# Shaping a nanobody against a rose pentatricopeptide protein

The target was a putative pentatricopeptide protein from Rosa, possibly a single domain of it. The site was a largely helical surface near the end of the chain, where methionines and leucines lay among charged side chains.

Target sequence: MLAAGVAPKSYTYTVLIKGLTADPNFSGDAKKCLLEMMDKGMRPNAATYTAVIESFAKQEDEASEKECKELVEVMMGKGFVPNAKAMMEVLKGRPTPVIRRVMNIVLSKLKG

Starting nanobody: EVQLVESGGGLVQAGGSLRLSCVASGISLSDKVLAWYRQPPGNERDWVATIVEDLEFYADSVKGRFTVSRDNAKNTLYLQMNSLEPEDTATYYCWDVINKIWGQGTLVTVSS

Computed backbone of the complex, before any changes:
Amino acid sequence: MLAAGVAPKSYTYTVLIKGLTADPNFSGDAKKCLLEMMDKGMRPNAATYTAVIESFAKQEDEASEKECKELVEVMMGKGFVPNAKAMMEVLKGRPTPVIRRVMNIVLSKLKG
Amino acid sequence: EVQLVESGGGLVQAGGSLRLSCVASGISLSDKVLAWYRQPPGNERDWVATIVEDLEFYADSVKGRFTVSRDNAKNTLYLQMNSLEPEDTATYYCWDVINKIWGQGTLVTVSS
């Protein structure tokens, strides 16, 4: 009786995305990896998608904000709705202006 | 069974104030993310305000004039609307983001 596989694809994507979001020059690459993760049928955890959204929000320009709003729309179009309570837990301890920028992007795009 | 019931709407002159209430039943507000939305005549519903945990979030169009709050003991979400303008005329809804449940709405009409 053999054990199941031990290198799940979602773990690999999560590690990669976390590394990319450490540098704002790679926010676009992090976004692409997140979307690819979803396209392959994986479901990112709140820490993973929050890290990508936060990476754009920290740049504090209109282009980054617009790209991040588009990201949230695409996620919802793929059937993935960000969990606001889980995101607030991930953002615990961040400066309030960062929390507000991230959450305003997400909340403005949550539609019924 | 979960229900959201809005109240407090009415006719008010520009510059006036109203307080809207959304009473929830079948759920506890402390466990949920409820939001205020509004639908101006002939337009789509727009996000107005949300409380997540202990932090308030507002759309730019209402920031500084509206205050969202909650009373967990009464299981009620509030929207205090001050300095009302004719552009605030809309049906106001509370919405449970997670369970995707809307209330029936309460009409606010602001006359000049």

All the structures and binding effects here were computed by a structure prediction model, so they are presumably sensible guesses, but none was measured. Residues are numbered sequentially along each chain, without an antibody numbering scheme. Each design was made from and compared with the best so far, called the reference.

## CDR2 and the helical face

The first design combined E53Y and F57Y in CDR2, and predicted affinity decreased sharply. In the starting nanobody, Glu53 had rested against the target's Met88, while Phe57 had reached the target's Met88, Arg100, Met103 and Leu107. The variant could not be placed reliably. A hydroxyl may have been unwelcome in that greasy patch, but the two mutations could not be judged separately.

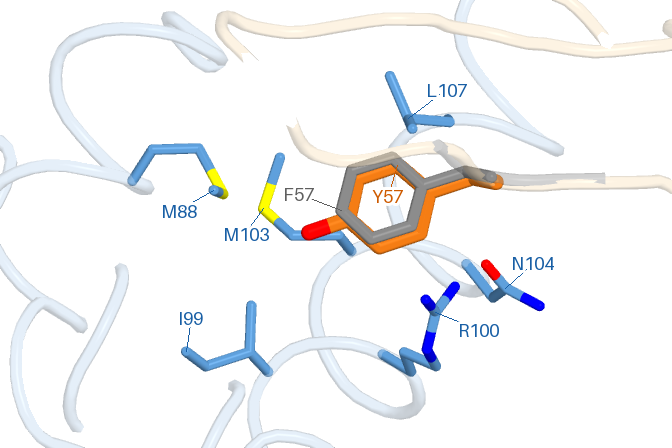
F57Y laid onto the earlier pose, with the old side chain gray, the new one orange and target residues, including Met88 and Met103, blue. Dashes in these pictures mark polar contacts in a single prediction; some don't hold up in repeat predictions, and the text doesn't count them.

With F57I alone, the nanobody was expected to be a much weaker binder. No dependable pose emerged. Isoleucine kept the hydrophobic character of the ring it replaced, so greasiness alone was apparently not enough.

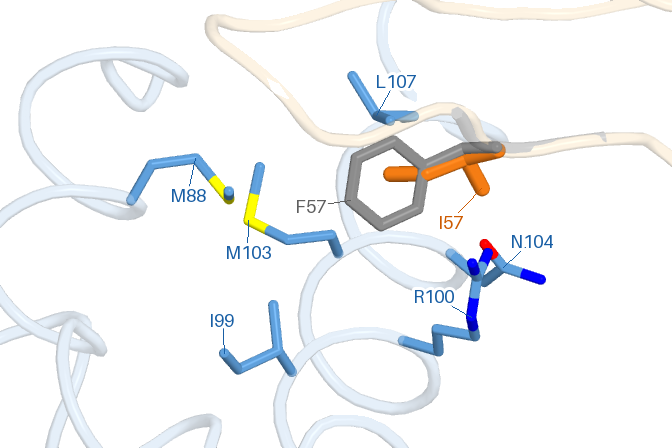
F57I laid onto the earlier pose, near the target's Met88, Met103 and Leu107.

Pairing V33E in CDR1 with F57M greatly decreased predicted affinity. The binder's Val33 had touched the target's Lys85, and a glutamate might have paired with that lysine, but the complex was too uncertain to show this. Either mutation could have caused the loss.

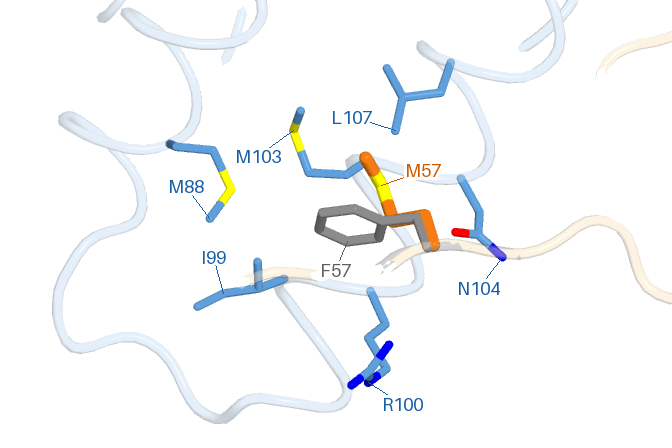
F57M overlaid on the earlier pose, beside the target's Met88, Arg100 and Met103.

## CDR3

The next design carried V97S and was expected to be a far stronger binder. Neither valine nor serine made steady contact with the target from this CDR3 position. Elsewhere, the binder's Tyr37 gained contact with the target's Lys111, its Val52 left the target's Lys85, and its Glu53 came near the like-charged target Glu89. These shifts did not readily explain the gain. The Ser97 design became the reference.

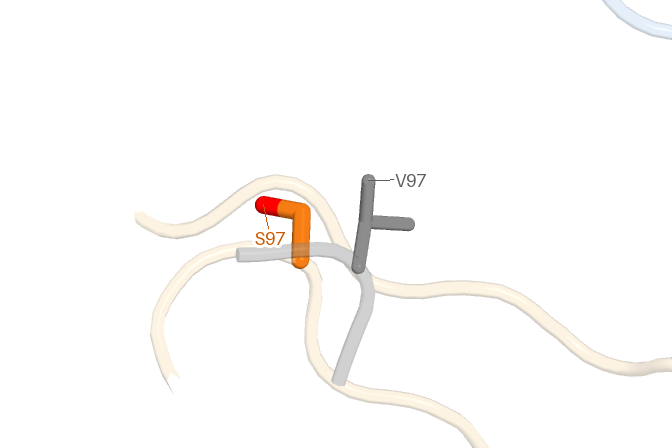
V97S, with the old binder laid onto the new pose and no target residue close enough to draw.

## Around the target's Met88 and Leu107

On this background, F57L decreased predicted affinity steeply. The binder's ring had spanned the target's Met88, Ile99, Arg100, Met103 and Leu107, whereas the leucine variant had no trustworthy placement. Perhaps leucine could not cover the same surface in this setting.

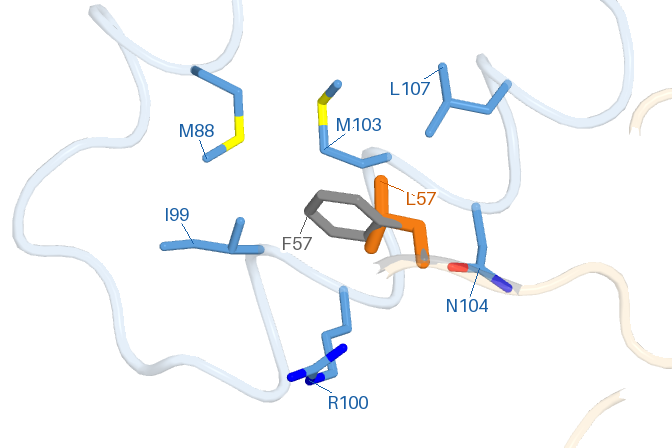
F57L laid onto the earlier pose, among the target's Met88, Ile99, Met103 and Leu107.

T50V, also in CDR2, was expected to make a far weaker binder. The nanobody's Thr50 had lain against the target's Leu107, and with valine the binding arrangement became uncertain. The two side chains are similar in shape, which suggested that the hydroxyl mattered, although no hydrogen bond from it to the target was seen.

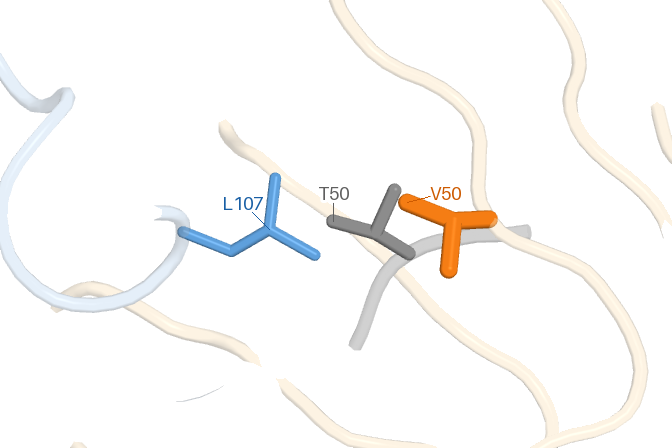
T50V beside the target's Leu107.

With L55V, predicted affinity decreased. Valine still touched the target's Met88, as leucine had. The binder's Val52 picked up the target's Ala84, Lys85 and Leu107, while its framework Trp102 lost the target's Gly112. The shorter side chain may have tilted the nanobody, trading contact at one edge for contact at another.

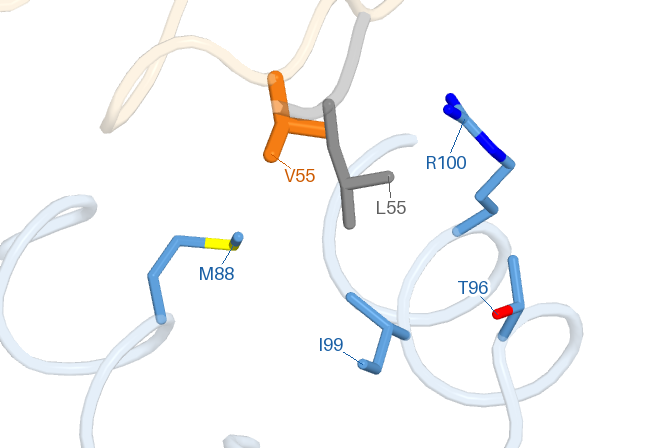
L55V with the target's Met88, Thr96, Ile99 and Arg100.

## From the target's Lys85 across to Met103

V33L and V52Y came together, and predicted affinity increased. The binder's Leu33 kept valine's contact with the target's Lys85 and added the neighboring Ala84. Where Val52 had touched only the target's Met88, Tyr52 also lay against Lys85 and hydrogen-bonded to Glu89. The binder's Glu53 gained a salt bridge to the target's Lys92, and its Ile98 met the target's Lys85. Longer side chains seemed to suit this stretch of helix, though neither mutation could take sole credit. Both were carried forward.

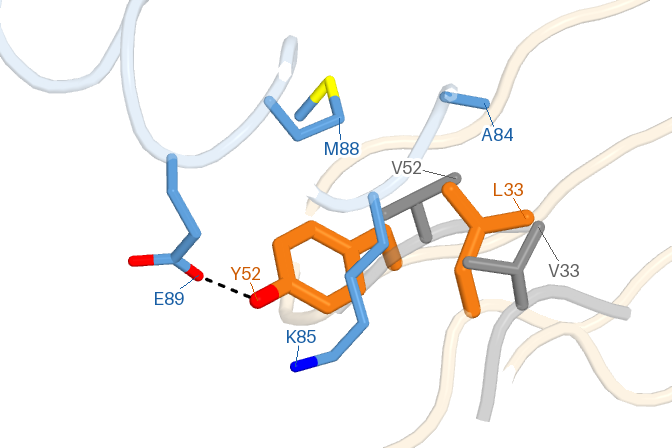
V52Y and V33L with the target's Ala84, Lys85, Met88 and Glu89.

F57N was then expected to give a much weaker binder. The ring's contacts, from the target's Met88 to Leu107, gave way to an unresolved pose. A small polar amide was probably a poor partner for that largely nonpolar surface.

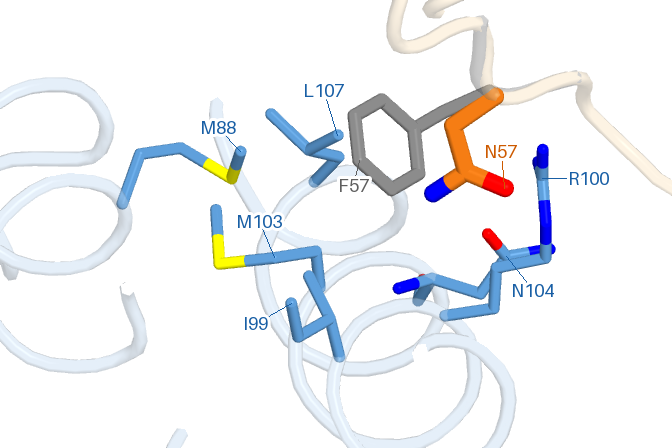
F57N overlaid on the earlier pose, near the target's Met88, Met103 and Leu107.

F57L, made this time alongside Leu33 and Tyr52, decreased predicted affinity greatly. Here the complex could be interpreted: leucine retained the target's Met88, Ile99, Arg100 and Met103 but lost Leu107. The binder's Tyr37 also lost its hold on the target's Lys111 and Gly112, including a hydrogen bond to the glycine backbone. New contacts from the binder's Trp47 and Leu55 to the target's Asn104 and Met88, respectively, apparently did not compensate.

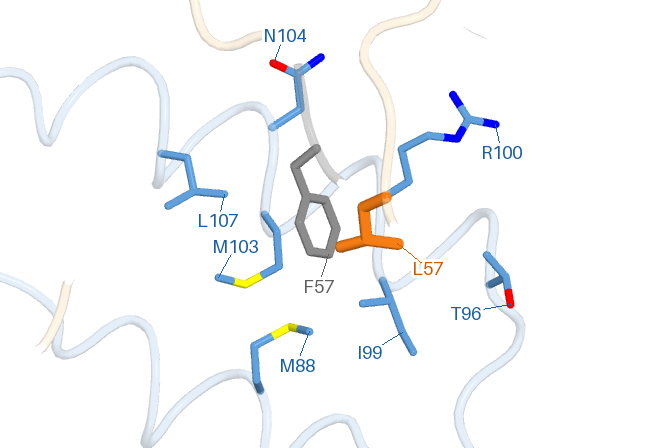
F57L among the target's Met88, Ile99, Arg100, Met103 and Leu107.

The Y52M design was expected to be a weaker binder. Methionine kept contact with the target's Met88 but gave up Lys85 and the hydrogen bond to Glu89. That suggested tyrosine was useful for offering both a broad ring and a polar tip.

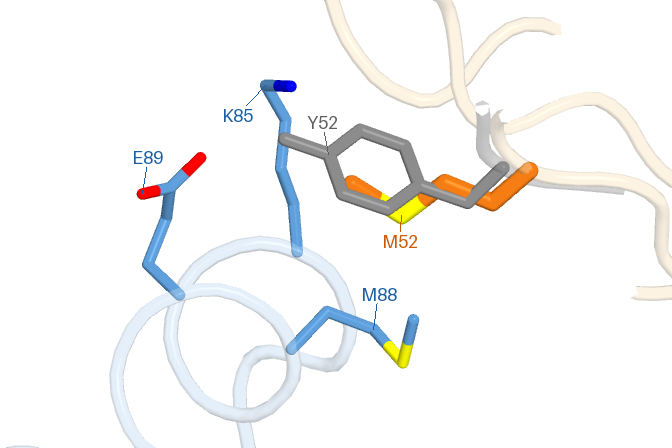
Y52M beside the target's Lys85, Met88 and Glu89.

## CDR3, the target's Lys85 and its tail

With I98N in CDR3, predicted affinity increased. Isoleucine had leaned on the target's Lys85, whereas asparagine only grazed it, so direct contact did not account for the gain. A polar residue may simply have suited this edge of the interface. Asn98 joined the reference.

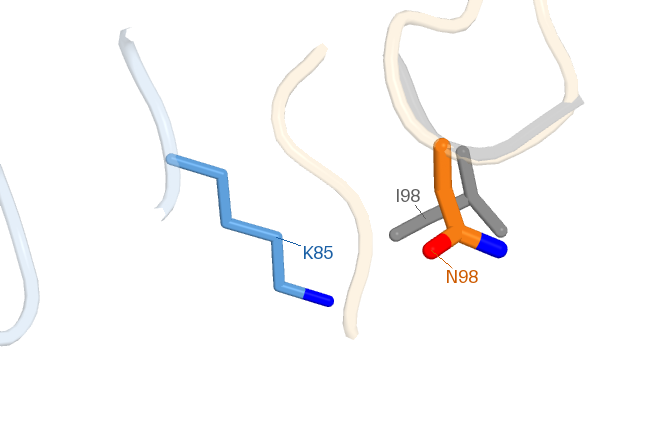
I98N next to the target's Lys85.

S97W left predicted affinity essentially unchanged. Serine had made no lasting contact, while tryptophan reached the target's Ala84, Leu107, Leu110 and Gly112. The binder's Leu33 also gained the target's Met88, and its Tyr37 hydrogen-bonded to the backbone of target Leu110. However, the target's Lys85 lost a backbone hydrogen bond with the binder's Asp31 and its contact with the binder's Tyr52. Gains and losses may have cancelled, and Ser97 stayed.

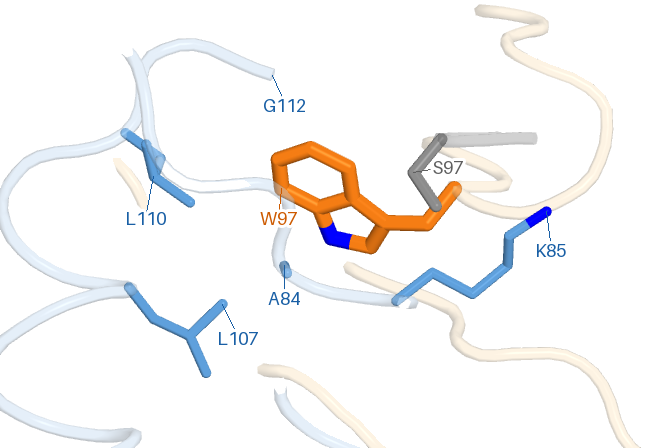
S97W with the target's Ala84, Lys85, Leu107, Leu110 and Gly112.

## Binder positions 55 and 57

L55I and F57V were made together, and the design was expected to be a stronger binder. In the reference, Leu55 had touched the target's Ile99; Ile55 touched the target's Met88 instead. Val57 gave up the ring's contacts with the target's Met88, Ile99 and Arg100, kept Met103 and Leu107, and added Asn104. That asparagine also gained contact with the binder's framework Trp47 and a hydrogen bond with its Asp60.

The two branched residues may have shared the surface that phenylalanine once covered, while letting the framework come closer. Neither mutation was tested alone, and the pair entered the reference together.

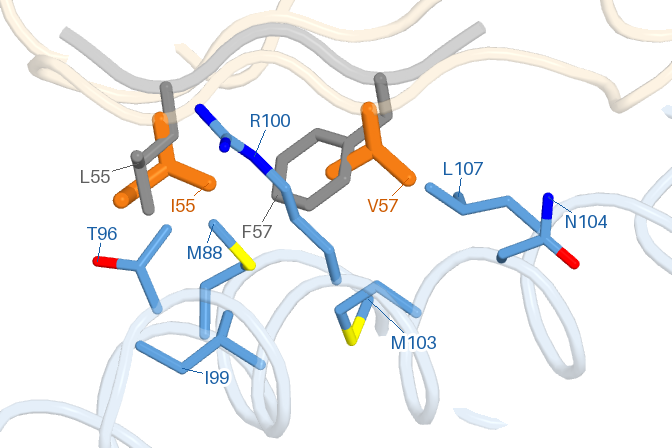
F57V and L55I with the target's Met88, Ile99, Met103, Asn104 and Leu107.

After I55W, predicted affinity decreased sharply. Isoleucine had sat against the target's Met88, and the tryptophan variant found no convincing pose. The large ring was plausibly too bulky for this spot.

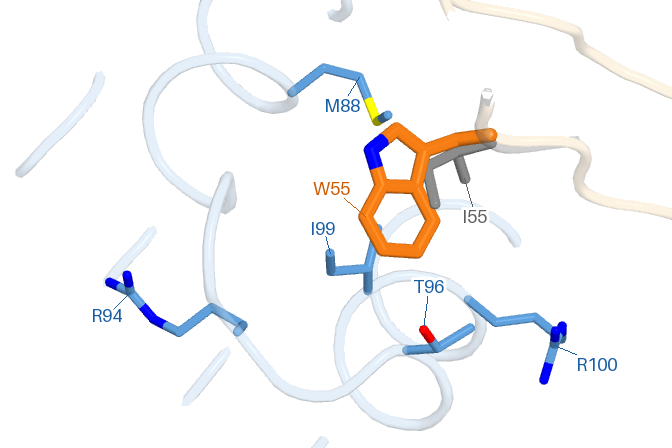
I55W near the target's Met88, Arg94, Thr96, Ile99 and Arg100.

The design combining L33G and I55V was expected to be a far weaker binder. The nanobody's Leu33 had covered the target's Ala84 and Lys85, and its Ile55 the target's Met88, but the new contacts could not be established. Both mutations removed nonpolar surface, and glycine may also have loosened CDR1, so the loss could not be assigned to one of them.

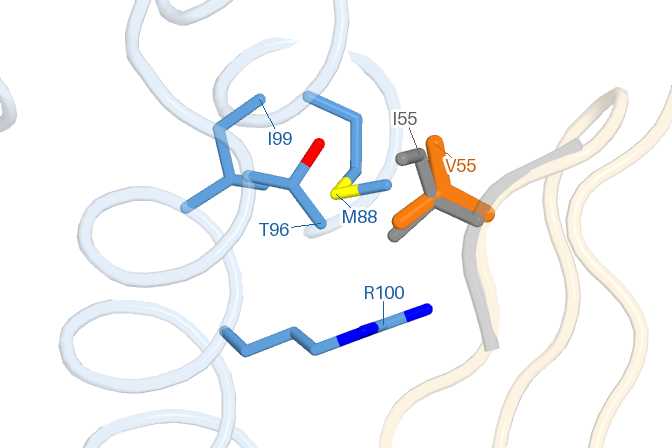
I55V laid onto the earlier pose, beside the target's Met88, Thr96, Ile99 and Arg100.

## The whole interface

The best design carried V33L, V52Y, L55I, F57V, V97S and I98N. It was expected to be a far stronger binder than the starting nanobody, and its interface was modelled with confidence.

Final sequence: EVQLVESGGGLVQAGGSLRLSCVASGISLSDKLLAWYRQPPGNERDWVATIYEDIEVYADSVKGRFTVSRDNAKNTLYLQMNSLEPEDTATYYCWDSNNKIWGQGTLVTVSS

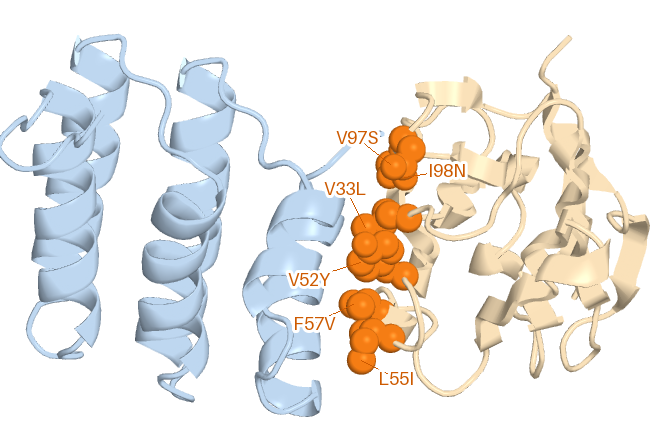
The whole final complex, with the target pale blue, the binder pale orange and the side chains that differ from the start as orange spheres.

The predictions favored closely fitted nonpolar cover for the target's Met88, Met103 and Leu107. That came from phenylalanine at binder position 57 or, better, from Ile55 and Val57 together, with threonine retained at 50. Along the target's Ala84 to Glu89, they favored Leu33 paired with Tyr52, whose ring offered packing and whose hydroxyl offered a hydrogen bond. In CDR3, the small polar Ser97 and Asn98 were preferred to the original branched residues despite little contact, and tryptophan at 97 brought no further gain. The unchanged framework residues Tyr37, Glu44, Trp47 and Asp60 held the target from Asn104 to its tail.

The predictions disfavored replacing the binder's Phe57 on its own with isoleucine, leucine or asparagine, putting valine at 50 or methionine at 52, and either shrinking position 55 to valine or enlarging it to tryptophan. Above all, they favored choosing neighboring side chains together, since a small residue at 57 was preferred only in the design that also changed 55.